# Nanobody design against a DUF5659 domain-containing protein

The site on this DUF5659 domain-containing protein from Thermotogales posed a problem of mixed chemistry. Aromatic and aliphatic side chains lay among acidic and basic ones, so a binder had to cover greasy surface without stranding polar groups away from water. Every structure and binding outcome below was computed, not measured.

Target sequence: MREMSDFEKLSSMLIQYAAMLNTKIWICEKIGRRLSCIARAGDERYTESFIVYEDEKYLMFAEREIDEDEYVLIREIIERVKEMREPSESSDLKE

Starting nanobody: QVQLQESGGGLVQAGGSLRLSCAASGSKNLSSTMGWYRQAPGKQRELVAHSTRFGIIDYADSVKGRFTISRDNAKNTVYLQMNSLKPEDTAVYYCNAEVWSVGADMEDYWGQGTQVTVSS

Predicted starting complex, target first:
Amino acid sequence: MREMSDFEKLSSMLIQYAAMLNTKIWICEKIGRRLSCIARAGDERYTESFIVYEDEKYLMFAEREIDEDEYVLIREIIERVKEMREPSESSDLKE
Amino acid sequence: QVQLQESGGGLVQAGGSLRLSCAASGSKNLSSTMGWYRQAPGKQRELVAHSTRFGIIDYADSVKGRFTISRDNAKNTVYLQMNSLKPEDTAVYYCNAEVWSVGADMEDYWGQGTQVTVSS
């Protein structure tokens, strides 16, 4: 049986949060000077977007600004992204 | 187009403090990371501190505990509070803004620089 890709797993998670926030959401990883989107709850085409989260590795976009009381959901999303994409995903803790 | 205006540099004695400011104009919702670099004569430009709009901050080891970066996102302004200054902090300090967008390379924007001179 084929396993879901990382993109499919992350996007499946993200769709649930997008429904709760009533907005489309995209999550991208910074690679060099470019963005590579790693999860999507919405159309493939990015048009008008607001940056709703950023750190050294990731950017998250939404169709609208997020209210202050909604940021708990943004934090949950990014925590789950980091859990699924941690450098030690191989489960080997060498060093 | 993003333009950066720095202020707050000057001459100060060792142990003293200065506060730098950098205001961005023409910035858009996509201008996300701002910070400070410095360059002493004969040396390469080095990171001092940078901050995202969401408070993710990184400092050079040489300034940790002495310098504090902060931002006012409503004004697109970043500040650097420099305490316990040492002669080795003497440099031109440059403001930087990173602008990320989908489908294009990230662009760096730089201010003109402000001189900080720390005397013994």
């Amino acid at each position: 049986m084929r396993e879901m890709s990382d993109f499919e797993k992350l996007s499946s998670m993200l769709i649930q949060y997008a429904a709760m926030l009533n907005t489309k959401i995209w999550i991208c990883e910074k690679i060099g000077r470019r963005l590579s989107c790693i999860a999507r709850a919405g159309d493939e085409r990015y048009t008008e977007s607001f940056i709703v989260y950023e750190d050294e590795k990731y950017l998250m976009f939404a169709e609208r600004e997020i209210d202050e009381d909604e940021y708990v959901l943004i934090r949950e999303i990014i925590e789950r992204v980091k859990e699924m994409r941690e450098p030690s995903e191989s489960s080997d803790l060498k060093e | 187009q993003v333009q950066l205006q720095e202020s707050g540099g000057g001459l100060v004695q060792a142990g003293g403090s200065l506060r730098l400011s950098c205001a961005a104009s023409g910035s858009k919702n996509l201008s996300s990371t701002m910070g400070w670099y410095r360059q002493a004569p004969g040396k390469q430009r080095e990171l001092v501190a940078h901050s995202t709009r969401f408070g993710i901050i990184d400092y050079a080891d040489s300034v940790k505990g002495r310098f504090t970066i902060s931002r006012d996102n409503a004004k697109n302004t970043v500040y650097l509070q420099m305490n316990s200054l040492k002669p080795e902090d003497t440099a031109v300090y440059y403001c930087n803004a990173e602008v990320w967008s989908v489908g294009a390379d990230m662009e760096d924007y730089w201010g003109q620089g402000t001189q900080v001179t720390v005397s013994s």

Residues are numbered sequentially along each chain, not by an antibody scheme. Each round applied swaps to the baseline, the best nanobody up to that point, and was compared with it.

## Round 1: R53K, F54S, V102G

With R53K, F54S and V102G, computed binding fell sharply, and no reliable pose emerged. In CDR2, Phe54 had covered target Ile51 through Glu54 and Tyr71, while Arg53 only grazed target Ile51. In CDR3, Val102 had rested on target Tyr46 and Phe61. Stripping both hydrophobic contacts may have been too costly.

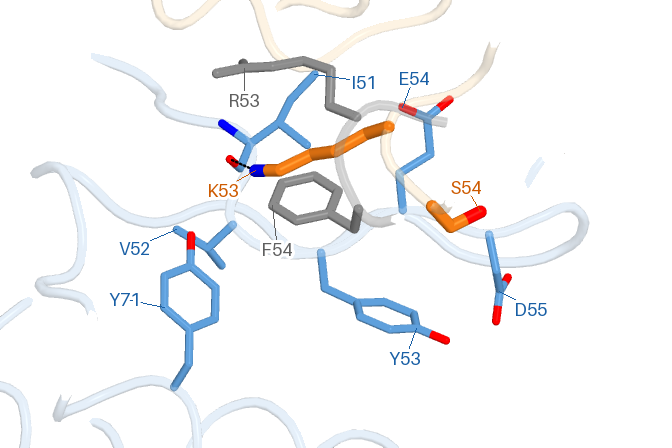
F54S and R53K near target Ile51, Tyr53, Glu54 and Tyr71, with old side chains gray, new ones orange and target residues blue. Each close-up shows one of several predicted models, with close polar atoms joined by dashes; the text counts only contacts that most of the models share.

## Round 2: L30I, F54W, W100Y, M106Q

L30I, F54W, W100Y and M106Q were predicted to impair binding. The nanobody docked differently: its Trp54 took over target Lys30 and Arg33 through Leu35, formerly covered by Trp100, and its Tyr100 moved to target Cys28, Leu35, Tyr46 and Phe61. Gln106 lost methionine's hold on target Arg33, and nanobody position 30 stayed peripheral. That patch seemed to attract tryptophan from either loop.

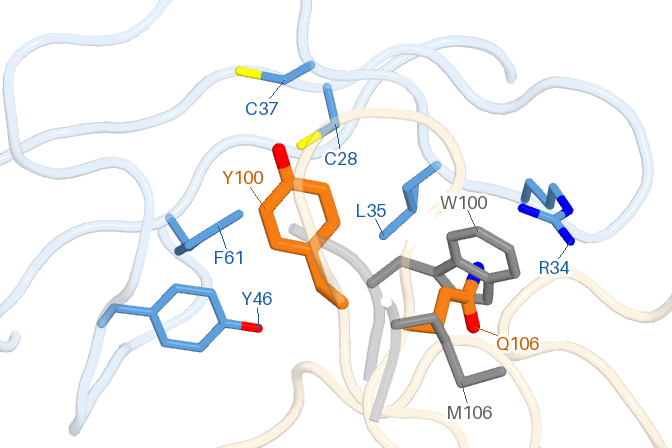
W100Y and M106Q near target Arg34, Leu35, Tyr46 and Phe61, with the old binder laid onto the new pose.

## Round 3: N29F, S32N, T52R, W100Q

The variant carrying N29F, S32N, T52R and W100Q ranked far worse and could not be placed with confidence. Nanobody Asn29 had hydrogen-bonded to the backbone of target Ser49, and Ser32 and Thr52 to target Glu54. Phenylalanine has no side-chain donor, and glutamine lacks the broad ring of Trp100, so several losses probably combined.

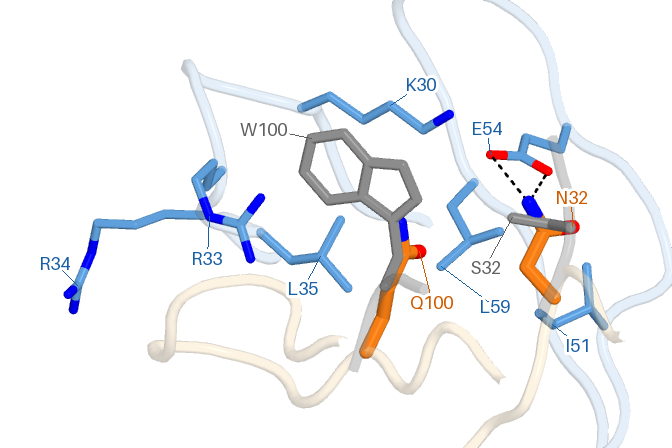
W100Q and S32N near target Lys30, Arg33, Leu35, Ile51 and Glu54.

## Round 4: R53K, V102G

R53K with V102G was predicted to bind more weakly. Nanobody Lys53 found no lasting partner, and Thr52 lost its bond to the target Glu54 backbone. Gly102 traded valine's packing for backbone hydrogen bonds to target Trp26 and Ser49. Round 1 differed only by F54S and fared worse still, so Phe54 apparently helped in this setting.

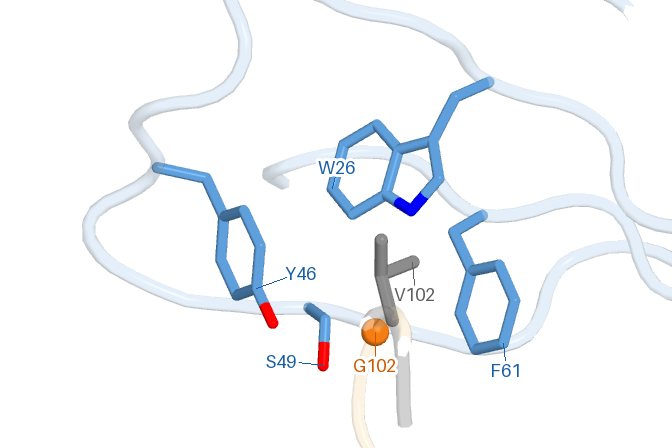
V102G near target Trp26, Tyr46, Ser49 and Phe61, with the old binder laid onto the new pose.

## Round 5: S32G, S101D, V102G, A104G

Computed binding went up with S32G, S101D, V102G and A104G, and this became the baseline. Gly102 again bonded to target Trp26 and Ser49, while Asp101, replacing a serine that only brushed target Leu35, hydrogen-bonded to target Tyr46. Nanobody Trp100 left target Arg34 but reached Ile51 and Phe61. Nanobody Gly32 gave up serine's bond to target Glu54, and position 104 stayed marginal. A glycine-rich CDR3 may have settled closer, although no single swap could be credited.

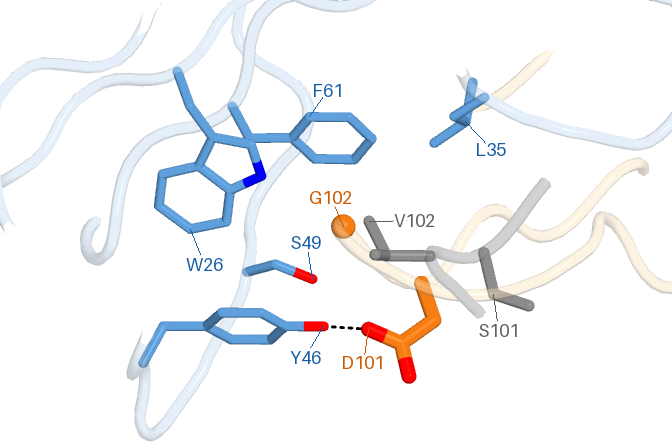
V102G and S101D near target Trp26, Leu35, Tyr46, Ser49 and Phe61.

## Round 6: G104A, D105N

G104A and D105N ranked worse. Nanobody Asp105 had formed a salt bridge with target Arg34, which neutral asparagine could not keep. Ala104 gained a backbone bond to target Leu35, and nanobody Lys28 paired with target Glu48, but these apparently did not compensate.

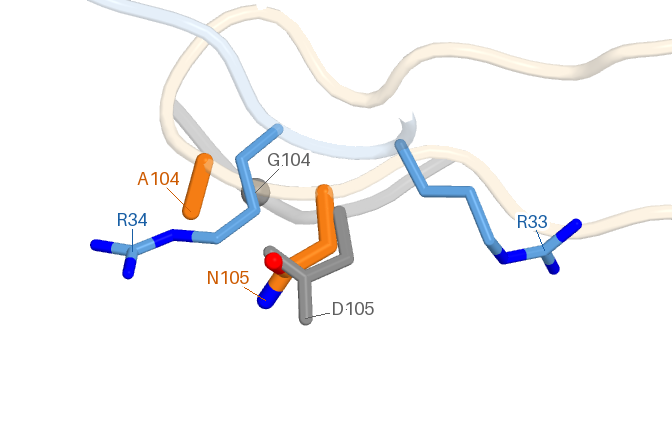
D105N and G104A near target Arg33 and Arg34.

## Round 7: G32R, T52Y, G104M, M106E

G32R, T52Y, G104M and M106E sent computed binding far down, leaving no credible pose. Nanobody Gly32 and Gly104 had made only light contact, Thr52 had rested on target Glu54, and Met106 had lain against target Arg33 with a backbone bond. Large side chains at the small positions may have crowded the interface.

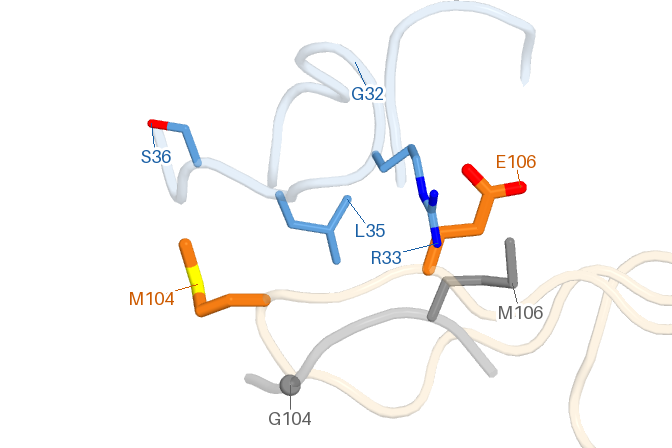
G104M and M106E near target Gly32, Arg33, Leu35 and Ser36.

## Round 8: T33K, W100M, G102V

T33K, W100M and G102V were predicted to impair binding severely, and the pose became uncertain. Nanobody Thr33 had bonded to target Glu54 through both side chain and backbone, and Gly102 to target Trp26 and Ser49. Methionine probably could not span the surface under Trp100, from target Lys30 to Phe61, but its effect was not isolated.

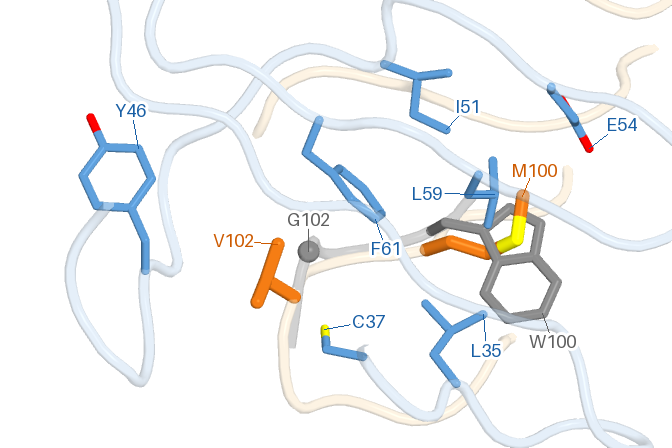
W100M and G102V near target Leu35, Tyr46, Ile51, Leu59 and Phe61.

## Round 9: T33S, R53K, F54P

With T33S, R53K and F54P, the design ranked far worse and had no dependable pose. Serine kept the hydroxyl that nanobody Thr33 offered target Glu54, and Arg53 had made little contact. Proline, however, removed the Phe54 ring from target Tyr53 and Tyr71 and may have distorted CDR2.

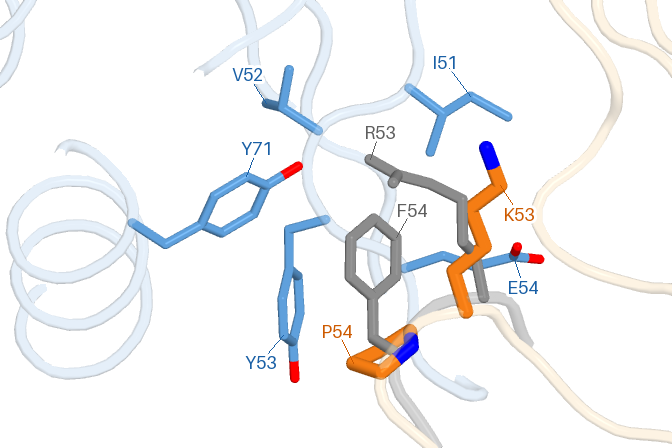
F54P and R53K near target Ile51, Tyr53, Glu54 and Tyr71, with the variant laid onto the earlier design's pose.

## Round 10: S31I, R53K, F54S

S31I, R53K and F54S were predicted to tighten binding and were carried forward. The pose shifted. Nanobody Lys53, unlike the arginine, lay against target Ile51 and bonded to its backbone. Nanobody Ser54 gave up the ring's wider packing, but it and Thr52 both bonded to the target Glu54 backbone. Ile31 lost serine's bond to target Ile51, while nanobody Asn29 gained a backbone pairing there.

The same CDR2 swaps had been part of the loss in round 1, so their value seemed to depend on S31I, the round 5 changes, or both.

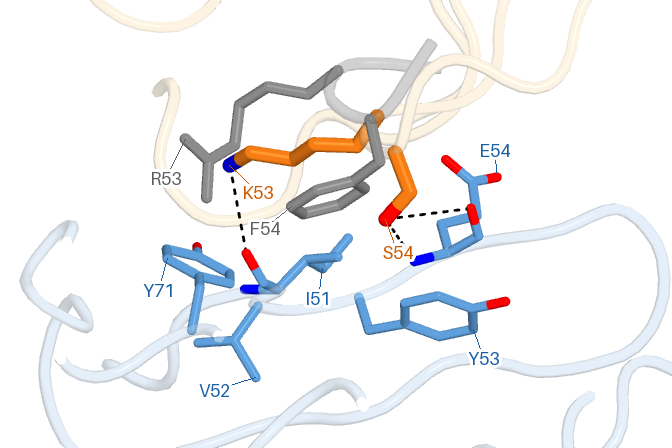
F54S and R53K near target Ile51, Val52, Tyr53, Glu54 and Tyr71.

## Round 11: N29M, G32Y, T33R

Computed binding dropped steeply with N29M, G32Y and T33R, which gave no trustworthy pose. These CDR1 swaps removed the Asn29 amide that bonded to target Ser49 and the Thr33 hydroxyl that bonded to target Glu54. Tyrosine also added bulk where glycine had skimmed target Ile51, plausibly obstructing the approach.

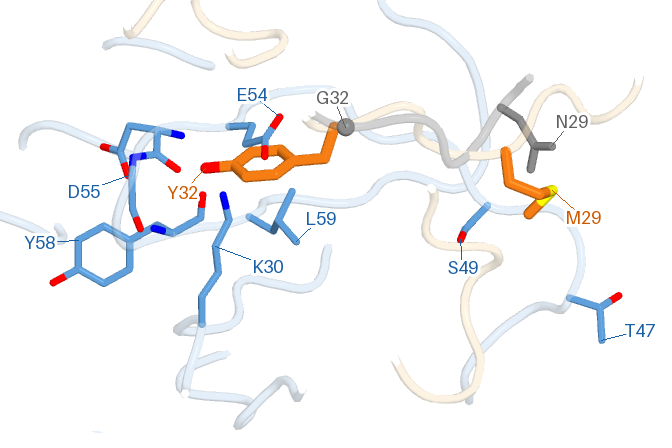
N29M and G32Y near target Lys30, Ser49, Glu54 and Asp55, with the variant laid onto the earlier design's pose.

## Round 12: T52L, S54F

T52L with S54F was predicted to bind much more weakly. Nanobody Leu52 still touched target Glu54 and Asp55, and the restored Phe54 reached target Val52 and Tyr71. Both hydroxyl bonds to the target Glu54 backbone disappeared, suggesting that they mattered more than hydrophobic bulk in this pose.

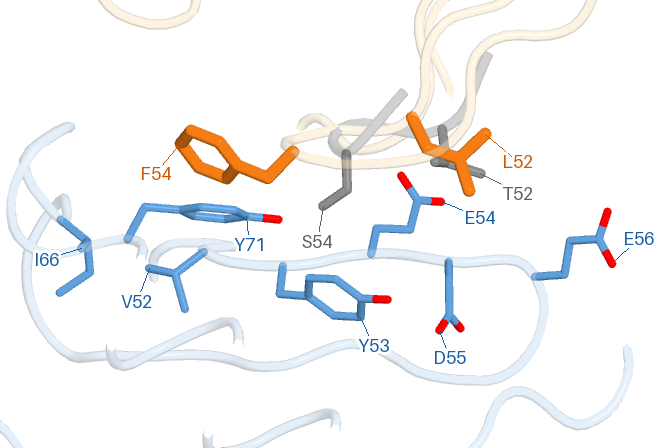
S54F and T52L near target Val52, Tyr53, Glu54, Asp55 and Tyr71.

## Round 13: K28I, V99T

K28I and V99T ranked better and entered the baseline. Neither position held a steady contact before or after, so any effect was presumably indirect. Nanobody Trp100 regained target Ile51 and Phe61, which it had left in round 10, and Asp101 recovered its bond to target Tyr46. Nanobody Leu30 and Gly104 lost contacts with target Phe61 and Leu35, respectively.

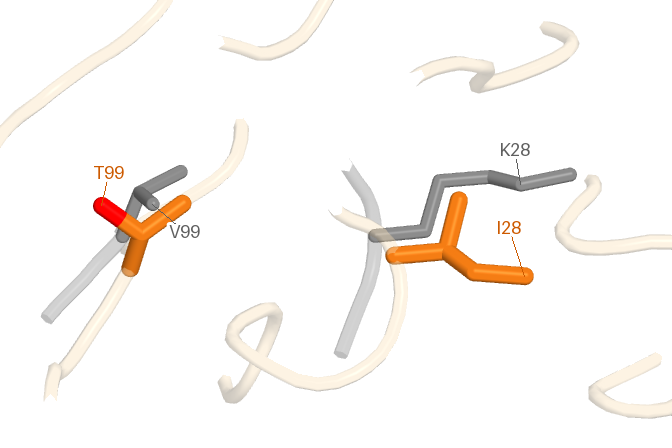
K28I and V99T, with no target residue close enough to be drawn.

## Round 14: N29S, T33R, D105W

N29S, T33R and D105W lowered computed binding greatly. Nanobody Ser29 kept asparagine's contacts, and Trp105 leaned on target Arg34, which aspartate by then only grazed. The nanobody's new Arg33 paired with target Glu56, but lost threonine's side-chain bond to target Glu54 and sat near the positive target Lys30. CDR3 also lost hydrogen bonds to target Tyr46 and Ser49, a likely part of the cost.

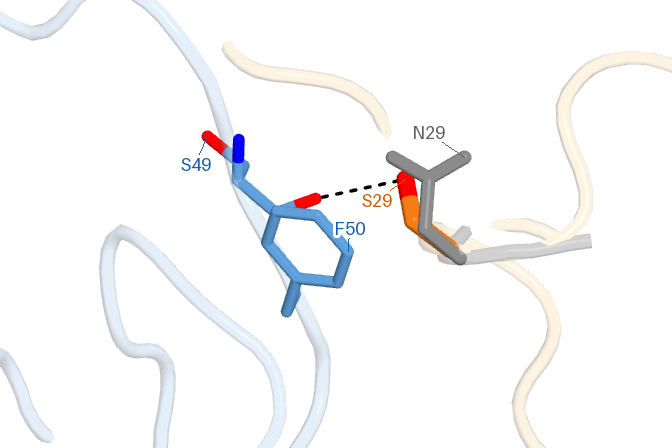
N29S near target Ser49 and Phe50.

## Round 15: T33N, I56R, D108N

T33N, I56R and D108N ranked far worse, with no convincing pose. Nanobody Thr33 had bonded to target Glu54, Ile56 had rested on target Asp55, and Asp108 had formed a salt bridge with target Arg33. Arginine might have suited the acidic loop, but any benefit was evidently outweighed.

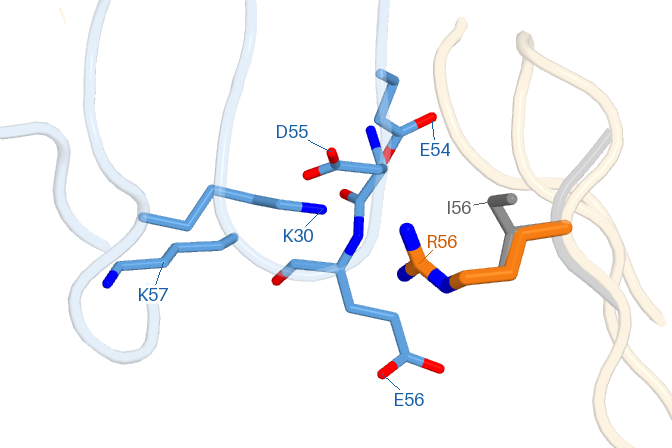
I56R near target Lys30, Glu54, Asp55 and Glu56, with the variant laid onto the earlier design's pose.

## Round 16: N29D, G102L

N29D and G102L were predicted to weaken binding considerably. Nanobody Asp29 lost asparagine's hydrogen bonds and placed a negative charge near target Glu48 and Glu65. Leu102 pressed on target Trp26 and Phe61 without glycine's backbone bonds, and nanobody Trp100 lost target Phe61. Both repulsion and crowding were plausible causes.

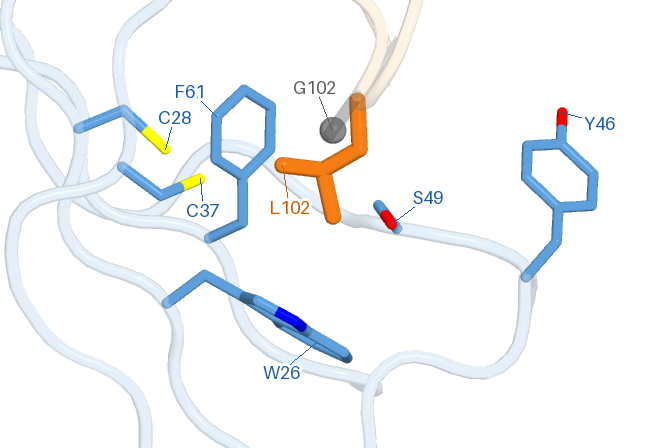
G102L near target Trp26, Tyr46, Ser49 and Phe61.

## Round 17: S54V, G102N

Under S54V and G102N, computed binding went down a long way. Nanobody Val54 kept touching target Tyr53 but had no hydroxyl for the target Glu54 backbone. Asn102 sat against target Trp26 without glycine's backbone bonds, and Trp100 again left target Phe61. A polar side chain seemed to fit there no better than leucine.

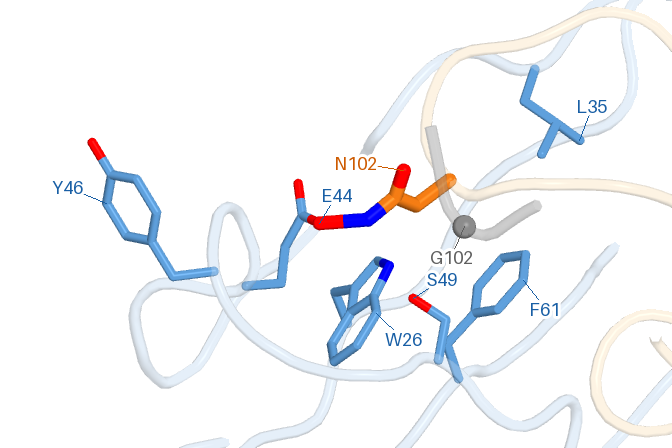
G102N near target Trp26, Tyr46, Ser49 and Phe61.

## Round 18: S54G, I56G, G102N

S54G, I56G and G102N ranked far worse. Nanobody Gly54 reached target Glu54 through its backbone, while Gly56 lost isoleucine's contact with target Asp55. Asn102 did hydrogen-bond to target Trp26, but Asp101 and Gly103 let go of target Tyr46, and Trp100 of target Phe61. The side chain at 102 may have displaced its neighbours.

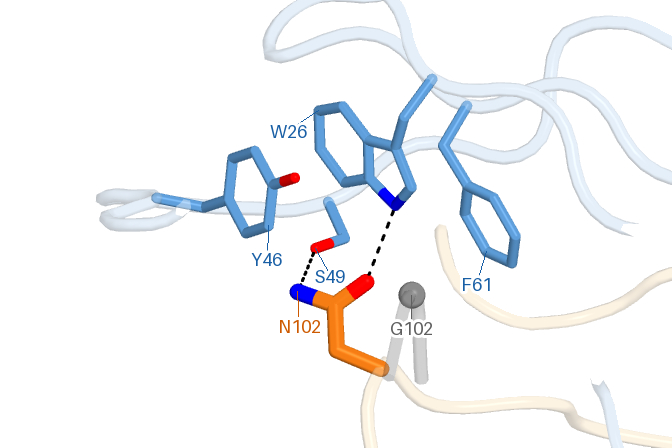
G102N among target Trp26, Tyr46, Ser49 and Phe61.

## Round 19: I31L, G102P, D105Y

I31L, G102P and D105Y were predicted to impair binding. Nanobody positions 31 and 105 remained peripheral. Pro102, lacking a backbone NH, replaced glycine's bonds with packing on target Trp26 and Phe61, and neighbouring CDR3 residues again lost target Tyr46 and Phe61. New packing by nanobody Leu30 on target Ser49, Phe50 and Phe61 may have softened the loss.

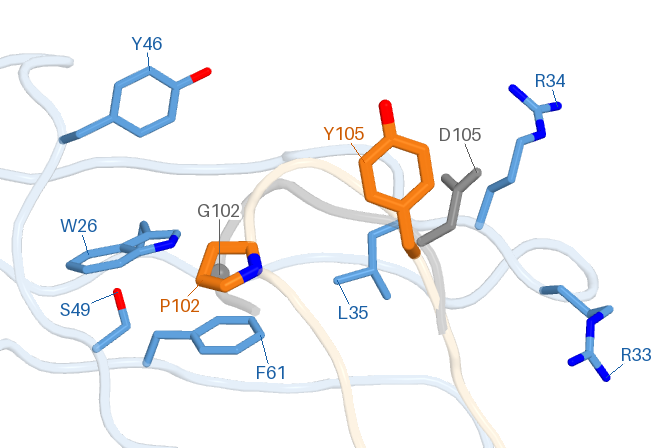
G102P and D105Y near target Trp26, Arg33, Arg34, Tyr46 and Phe61.

## The resulting nanobody

The round 13 design was the best overall, ranking far better than the start with a confidently predicted interface. It carried K28I, S31I, S32G, R53K, F54S, V99T, S101D, V102G and A104G.

Final sequence: QVQLQESGGGLVQAGGSLRLSCAASGSINLIGTMGWYRQAPGKQRELVAHSTKSGIIDYADSVKGRFTISRDNAKNTVYLQMNSLKPEDTAVYYCNAETWDGGGDMEDYWGQGTQVTVSS

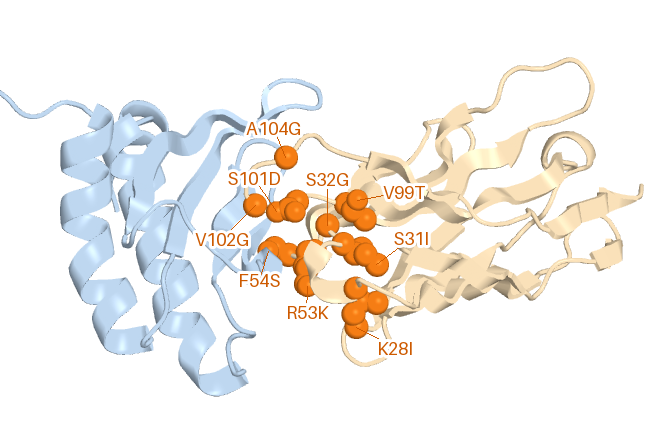
The whole final complex, with the target pale blue, the binder pale orange and side chains that differ from the start as orange spheres.

## What this target wants

The predictions favored a broad aromatic anchor surrounded by close hydrogen bonds. In CDR3, Trp100 covered target Leu35, Ile51, Leu59, Phe61 and the adjoining basic side chains. Asp101 and the backbones of Gly102 and Gly103 engaged target Trp26, Tyr46 and Ser49, while Met106 and Asp108 held target Arg33.

Along target Ser49 to Asp55, the models preferred compact, neutral polar groups at nanobody Asn29, Thr33, Thr52 and Ser54, supported by Lys53 and Ile56. Serine at 54 was favored only after other changes, so it should not be assumed to transfer alone.

The predictions argued against replacing nanobody Trp100, restoring a side chain at 102, putting bulk at 32, 33 or 52, or placing an acid at 29. Because swaps always came in groups, these are inferences about combinations, but extra packing repeatedly failed to make up for lost hydrogen bonds.